# Shaping a nanobody against an ATP-binding protein

The target is an ATP-binding protein, possibly one domain of a larger chain. Its site combines a largely nonpolar helical patch, scattered acidic side chains and an aspartate-rich loop.

Target: MAERAAPVERQFGDMRVPVLVVTAGLPGSGKSTIAGIVAARLGAAVISVDPIEAAILRAGIDDDQPTGLAAYLVAETMSEHVLLAGHSVIVDAVNAVEPARLQWKALAERCGVKLRVIETVCSDEELHGERLSHRTGVIAAYAVEQSIEDYAEWTGSCASLPRVTLDTSRPLGENVNAAHAFLEG

Starting nanobody: QVQLVESGGGLVQAGGSLRLSCAASGRTDSILVQGWFRQAPGKEREIVGAIDLFIGRTYYADSVRGRVTISRDYAQNTVYLQMNSLKPEDTAVYYCAAARRSLGLRVPRAEDYDYWGQGTQVTVSS

Computed backbone of the complex, before any changes:
Amino acid sequence: MAERAAPVERQFGDMRVPVLVVTAGLPGSGKSTIAGIVAARLGAAVISVDPIEAAILRAGIDDDQPTGLAAYLVAETMSEHVLLAGHSVIVDAVNAVEPARLQWKALAERCGVKLRVIETVCSDEELHGERLSHRTGVIAAYAVEQSIEDYAEWTGSCASLPRVTLDTSRPLGENVNAAHAFLEG
Amino acid sequence: QVQLVESGGGLVQAGGSLRLSCAASGRTDSILVQGWFRQAPGKEREIVGAIDLFIGRTYYADSVRGRVTISRDYAQNTVYLQMNSLKPEDTAVYYCAAARRSLGLRVPRAEDYDYWGQGTQVTVSS
């Protein structure tokens, strides 16, 4: 009885071309949960900005330095390497204002890949507050203090970026289905 | 160098609203934070709020939290201070300021700022 070798072919979601996915939304809006599920579907790496900033602080860099900017720049560098190696990546970040949002457009253009934005909101204010109260760590404590006004509308140059908005007060399955449909379209 | 010009000050009744503008010109690519300070007669200059220009983190003094919003028009290099529910104790000269360094996670202080405007008067009548 002969055992034949099966071809080994690397699956990268349903597409061979990598995609850059970024999240957007306030802390506590469900970004990381959605990012993790989407990453599993795509076989994508997850690069989260908040843990990078936390690591910078743990290295003894004072909290009066531009640690937020540094974390976004590290995430961009890591994402570029992943994309150029042929793998999809999800950047888990707030992306509150235009310069941060356009950073990813520039990266996608430079790498020749599609950009997809998954925005999360939590329209149930009590649920949102509960989620925020359960966050831990230095960056999580800072995130609890941010106001809803810290997050800009999607206007100007970033208005045309391909984006889906998921309300995470709704059932998870509904949001996951919407995210998958958005990424396949 | 960076030049900052405030506008939008004036007289307003208590409970009213006012929007201040701060237009930046010059080497504006070198600034990472813009903020608003105020100084009432006989008092020290105090922060009102600030915004990190890249990631959009905002800071507000407790005395104004919930009543003010800082925003930026990136195309016009202009930062706005929207003030609502104004009180007589908000009467002050309001200064725009900018810093070449992000201030991270701590509350910004006046000595952290490199550039200052000339100020605009806000007067809230009772």

All structures and binding effects here are inferred by computation, not observed. Numbering is sequential along each chain, without an antibody scheme.

Initially, the binder's CDR2 sets F54 and I55 against the helical patch and pairs R57 with target E53, while CDR3 meets the acidic loop, target D62 to P66. Each design modifies the current lead, the best sequence so far.

## CDR2 and CDR3 around the rim

When T58→E/L105→Q is introduced into the starting nanobody, predicted binding declines sharply. Binder T58 in CDR2 hydrogen-bonds to target D150, and L105 in CDR3 rests against target D63 and Y142. The variant finds no reliable docking arrangement. Glutamate may repel D150, and glutamine may suit Y142 less than leucine does, but the effects cannot be separated.

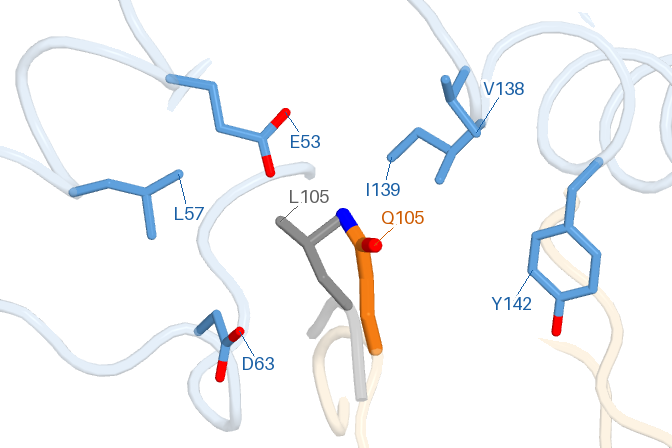
L105→Q near target D63, I139 and Y142, with the old side chain gray, the new one orange and target residues blue. Only one of the repeated predictions is pictured each time, with dashes for its possible hydrogen bonds; the text counts only contacts that most of the models share.

Summary for T58→V/L103→I/V107→I: a predicted improvement, which becomes the current lead. Binder V58 still touches target D150 but cannot hydrogen-bond to it. In CDR3, I103 only grazes the acidic loop and I107 makes no lasting contact. The unchanged L105 gains packing against target I139, which may help, though no single change can take the credit.

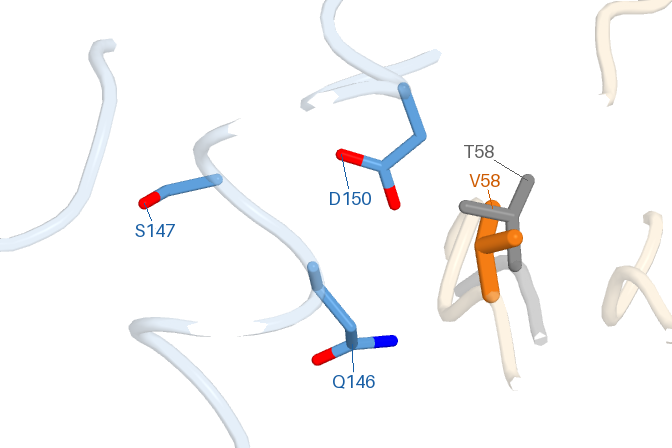
T58→V beside target Q146, S147 and D150.

Owing to S102→R/L105→F, the modelled complex weakens greatly. In the current lead's CDR3, S102 sits against target P66 and L69, and L105 against target I139 and Y142. Both replacements are bulkier and may crowd these surfaces, but the variant's placement is too uncertain to tell.

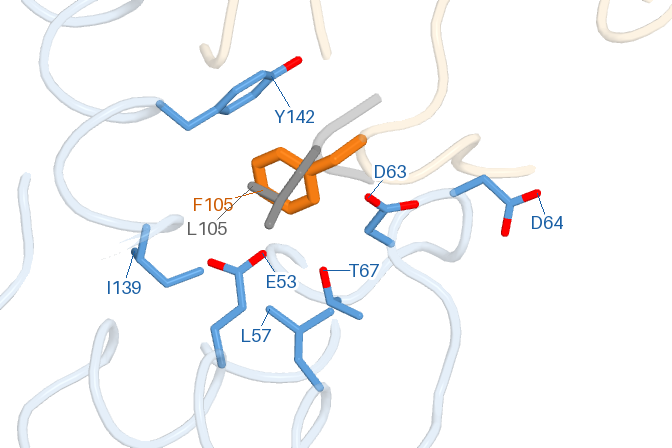
L105→F overlaid on the current lead's pose, near target D63, I139 and Y142.

## The CDR2 turn and the helical patch

When F54→L enters the current lead, predicted binding falls steeply. Binder F54 lies against target L69, P99, A100 and Q103, with a backbone hydrogen bond to A100. With leucine, no dependable pose emerges. Hydrophobicity alone seems insufficient, and a broad, flat ring probably spans this patch better.

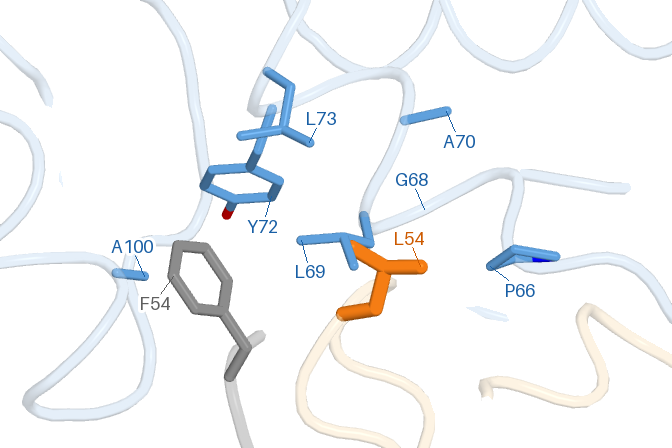
F54→L overlaid on the current lead's pose, among target L69, Y72 and A100.

Summary for G56→A: a large predicted setback. Binder G56 only brushes target V97, Q146 and D150, yet adding a methyl group leaves the nanobody without a convincing placement. The turn may need glycine's unusual backbone angles, or there may be no room for a side chain.

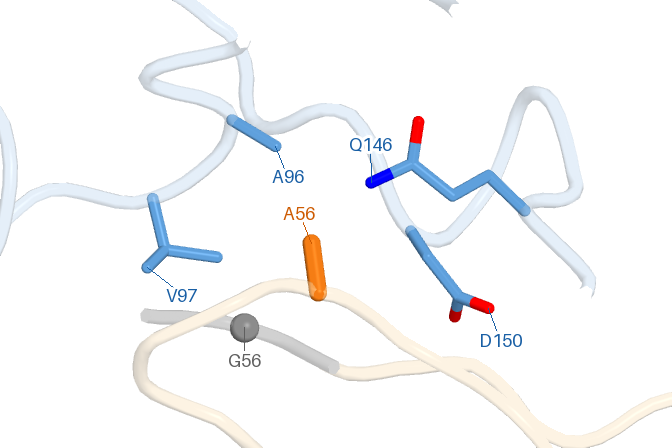
G56→A near target V97, Q146 and D150.

Owing to I55→T/P108→S, the modelled complex strengthens, and both changes are carried forward. Binder T55 keeps isoleucine's contacts with target G68 and Y72. In CDR3, P108 has no stable contact, whereas S108 hydrogen-bonds to target D64 through backbone and side chain, plausibly helped by donors that proline lacks. The pose also shifts: binder S102 leaves target P66 and L69, and L32 of CDR1 settles against them.

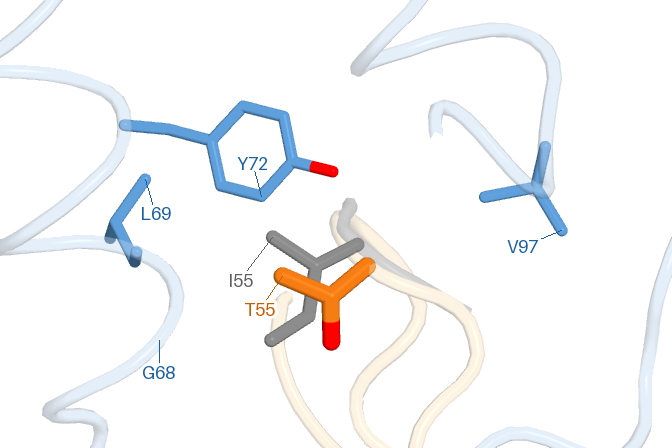
I55→T beside target G68, L69 and Y72.

When I51→V is introduced, predicted binding holds steady, and the current lead is retained. Neither side chain at this CDR2 position consistently reaches the target. Binder Y60 loses contact with target E145, apparently at little cost.

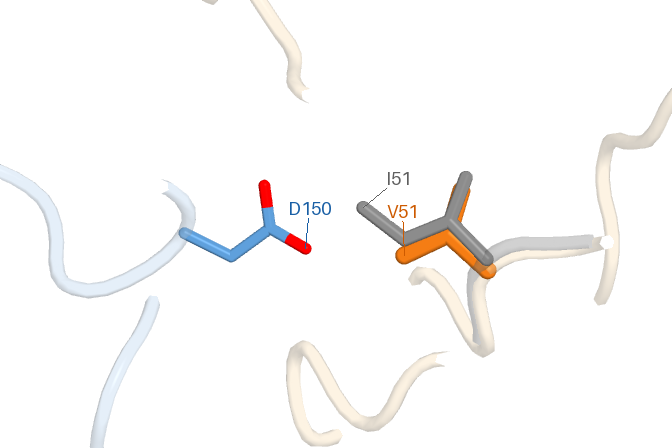
I51→V with target D150.

Summary for L53→I: a predicted setback. Both isomers merely skim target V97 and P99. The binder's framework Y74 trades target A152 for P99, and Y60 leaves target E145. These contacts do not clearly explain the decline; branching nearer the backbone may disturb the turn.

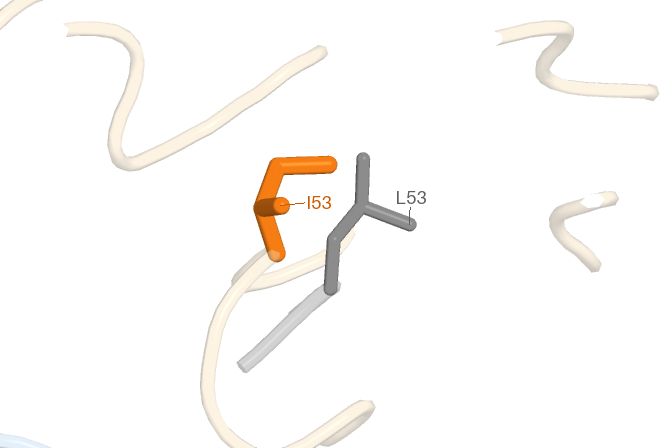
L53→I, with no target residue near enough to draw.

Owing to F54→Y/G104→F, the modelled complex weakens. Binder Y54 preserves the ring's contacts and adds a hydrogen bond to target Q103. In CDR3, G104 lightly touches target Q65, whereas F104 finds no steady partner. Burying a hydroxyl or losing glycine's flexibility could outweigh the extra bond.

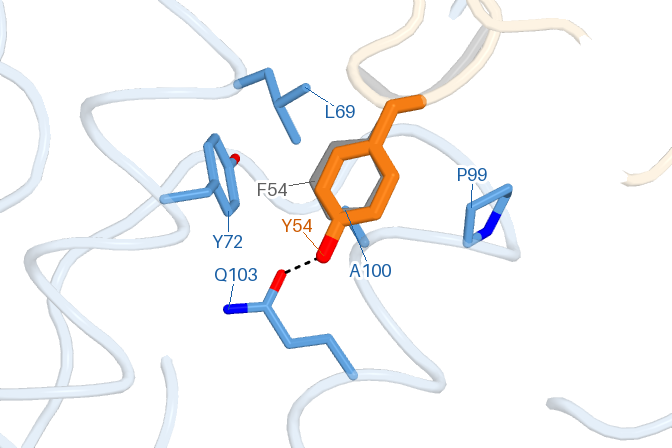
F54→Y among target L69, Y72, P99, A100 and Q103.

## The acidic loop and the neighbouring helices

When D52→S/L105→V/I107→M is introduced, predicted binding declines. Binder S52 loses aspartate's faint contact with target L69, and the shorter V105 only grazes target P66, where leucine packs. M107 still lies against target D64, but positions 107 and 108 each lose a backbone hydrogen bond to it. A new salt bridge from binder R106 to D64 apparently does not compensate.

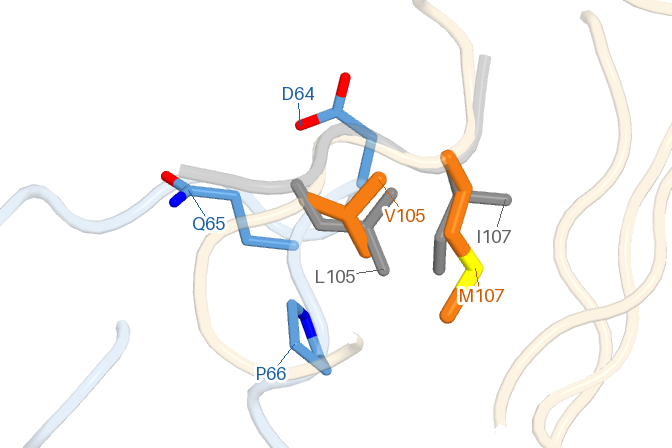
I107→M and L105→V along target D64, Q65 and P66.

Summary for I51→P/L53→W/R106→H: a major predicted setback. Binder H106 hydrogen-bonds to target Q65 but gives up arginine's salt bridge to target D62, as expected of a mostly uncharged side chain. W53 gains packing on target P99, while P51 stays out of contact. Binder F54 loses its backbone bond to target A100, suggesting that proline or tryptophan distorts CDR2.

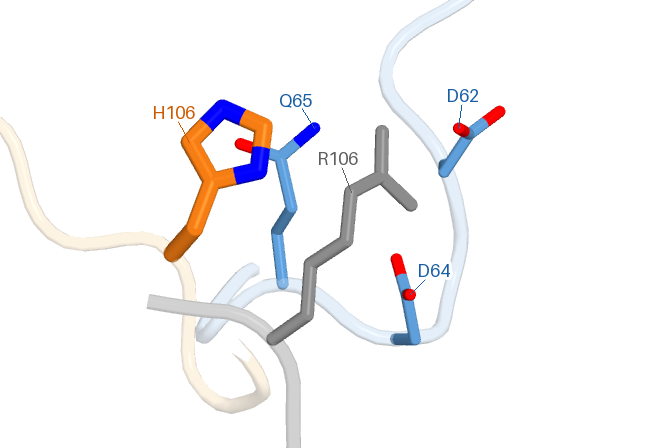
R106→H near target D62, D64 and Q65.

With T55→I/V58→T/I107→V, the modelled complex stays about as strong as before, and the current lead stands. All three changes restore starting residues. Binder I55 covers target G68 and Y72 as threonine does, T58 gains a hydrogen bond to the backbone of target S147, and V107 keeps a backbone pairing with target D64. This hints that the earlier gain owes more to S108 than to T55, although neither is tested alone.

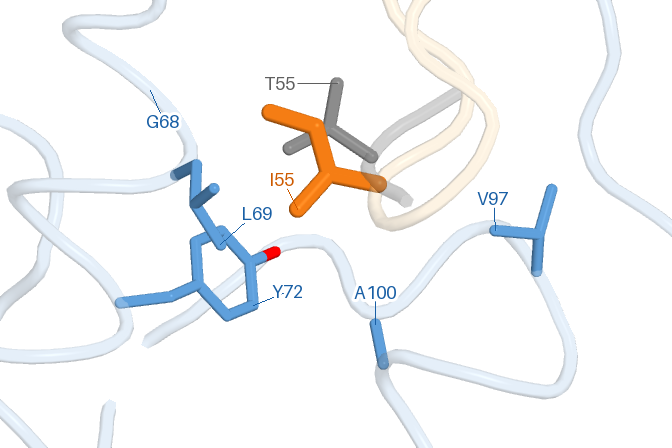
T55→I beside target G68, L69 and Y72.

When Y59→K is introduced, predicted binding improves, giving a new current lead. In CDR2, Y59 rests on target V144, whereas K59 forms a salt bridge with target D63. Binder Y60, Y74 and R106 lose some packing, so matching the loop's negative charge appears worth more than those contacts.

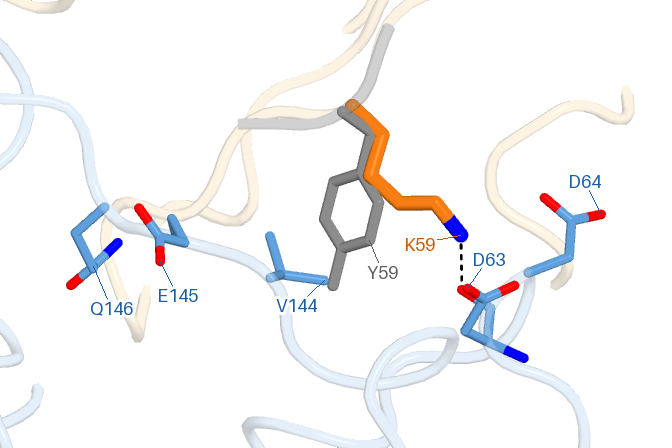
Y59→K near target D63, D64 and V144.

Summary for F54→Y/G104→S/S108→G: a large predicted setback. Binder Y54 again hydrogen-bonds to target Q103, but here lacks the backbone bond to target A100. S104, like glycine, scarcely meets target Q65, and G108 loses serine's bonds to target D64. Loosening both regions together may explain the drop, despite a new salt bridge from binder R106 to D64.

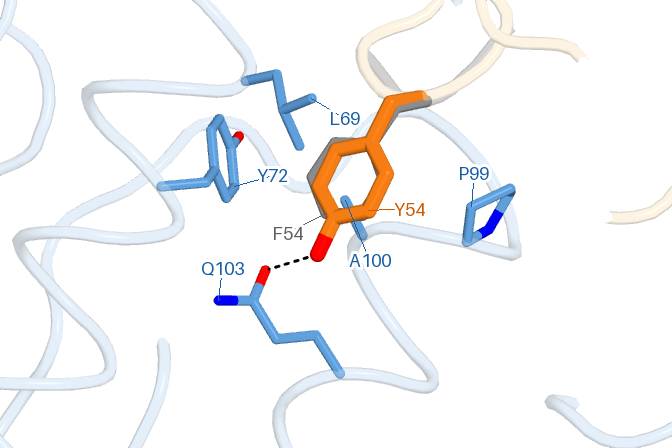
F54→Y against target L69, Y72, A100 and Q103.

Owing to F54→V, the modelled complex weakens greatly. Binder V54 keeps the backbone bond to target A100 and touches target L69, but no longer packs against Y72, P99, A100 or Q103. Binder R101 also leaves target L69. As with leucine, a smaller aliphatic group seems unable to replace the ring.

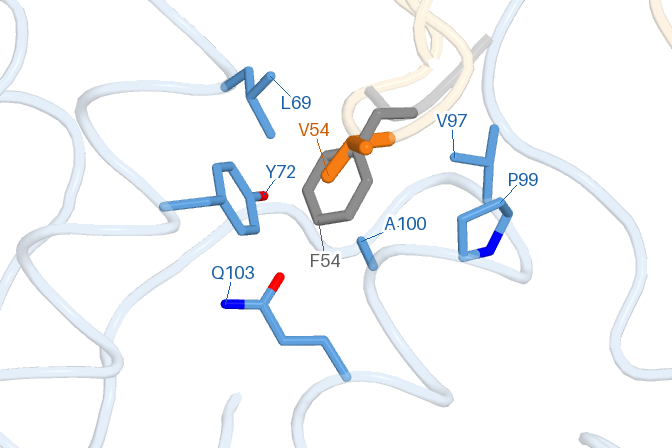
F54→V among target L69, Y72, P99 and Q103.

## The interface as a whole

The best design overall carries I55→T/T58→V/Y59→K/L103→I/V107→I/P108→S. It is predicted to bind far better than the starting nanobody, with a confidently modelled interface.

Best design: QVQLVESGGGLVQAGGSLRLSCAASGRTDSILVQGWFRQAPGKEREIVGAIDLFTGRVKYADSVRGRVTISRDYAQNTVYLQMNSLKPEDTAVYYCAAARRSIGLRISRAEDYDYWGQGTQVTVSS

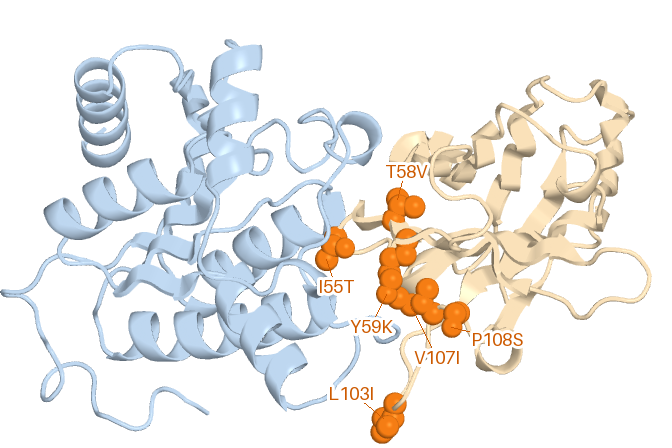
The whole final complex, with the target pale blue, the binder pale orange and side chains that differ from the start as orange spheres.

On the helical patch, the predictions favor phenylalanine at binder position 54, spanning target L69, Y72, P99, A100 and Q103, with L53 and G56 preserved nearby. Binder position 55 appears to accept threonine or isoleucine, while L32, Y74 and R101 add surrounding packing.

Toward the target's acidic residues, they favor positive charges and hydrogen-bond donors. Binder R57 pairs with target D50 and E53, K59 with target D63, and R106 with target D62. Binder S108 and the backbone of position 107 hold target D64.

They disfavor smaller aliphatic residues at binder position 54, alanine at 56 and isoleucine at 53. Tyrosine at 54, glutamate at 58 and replacements of G104, L105 or R106 also accompany predicted losses, but only in combinations, so their individual costs remain uncertain.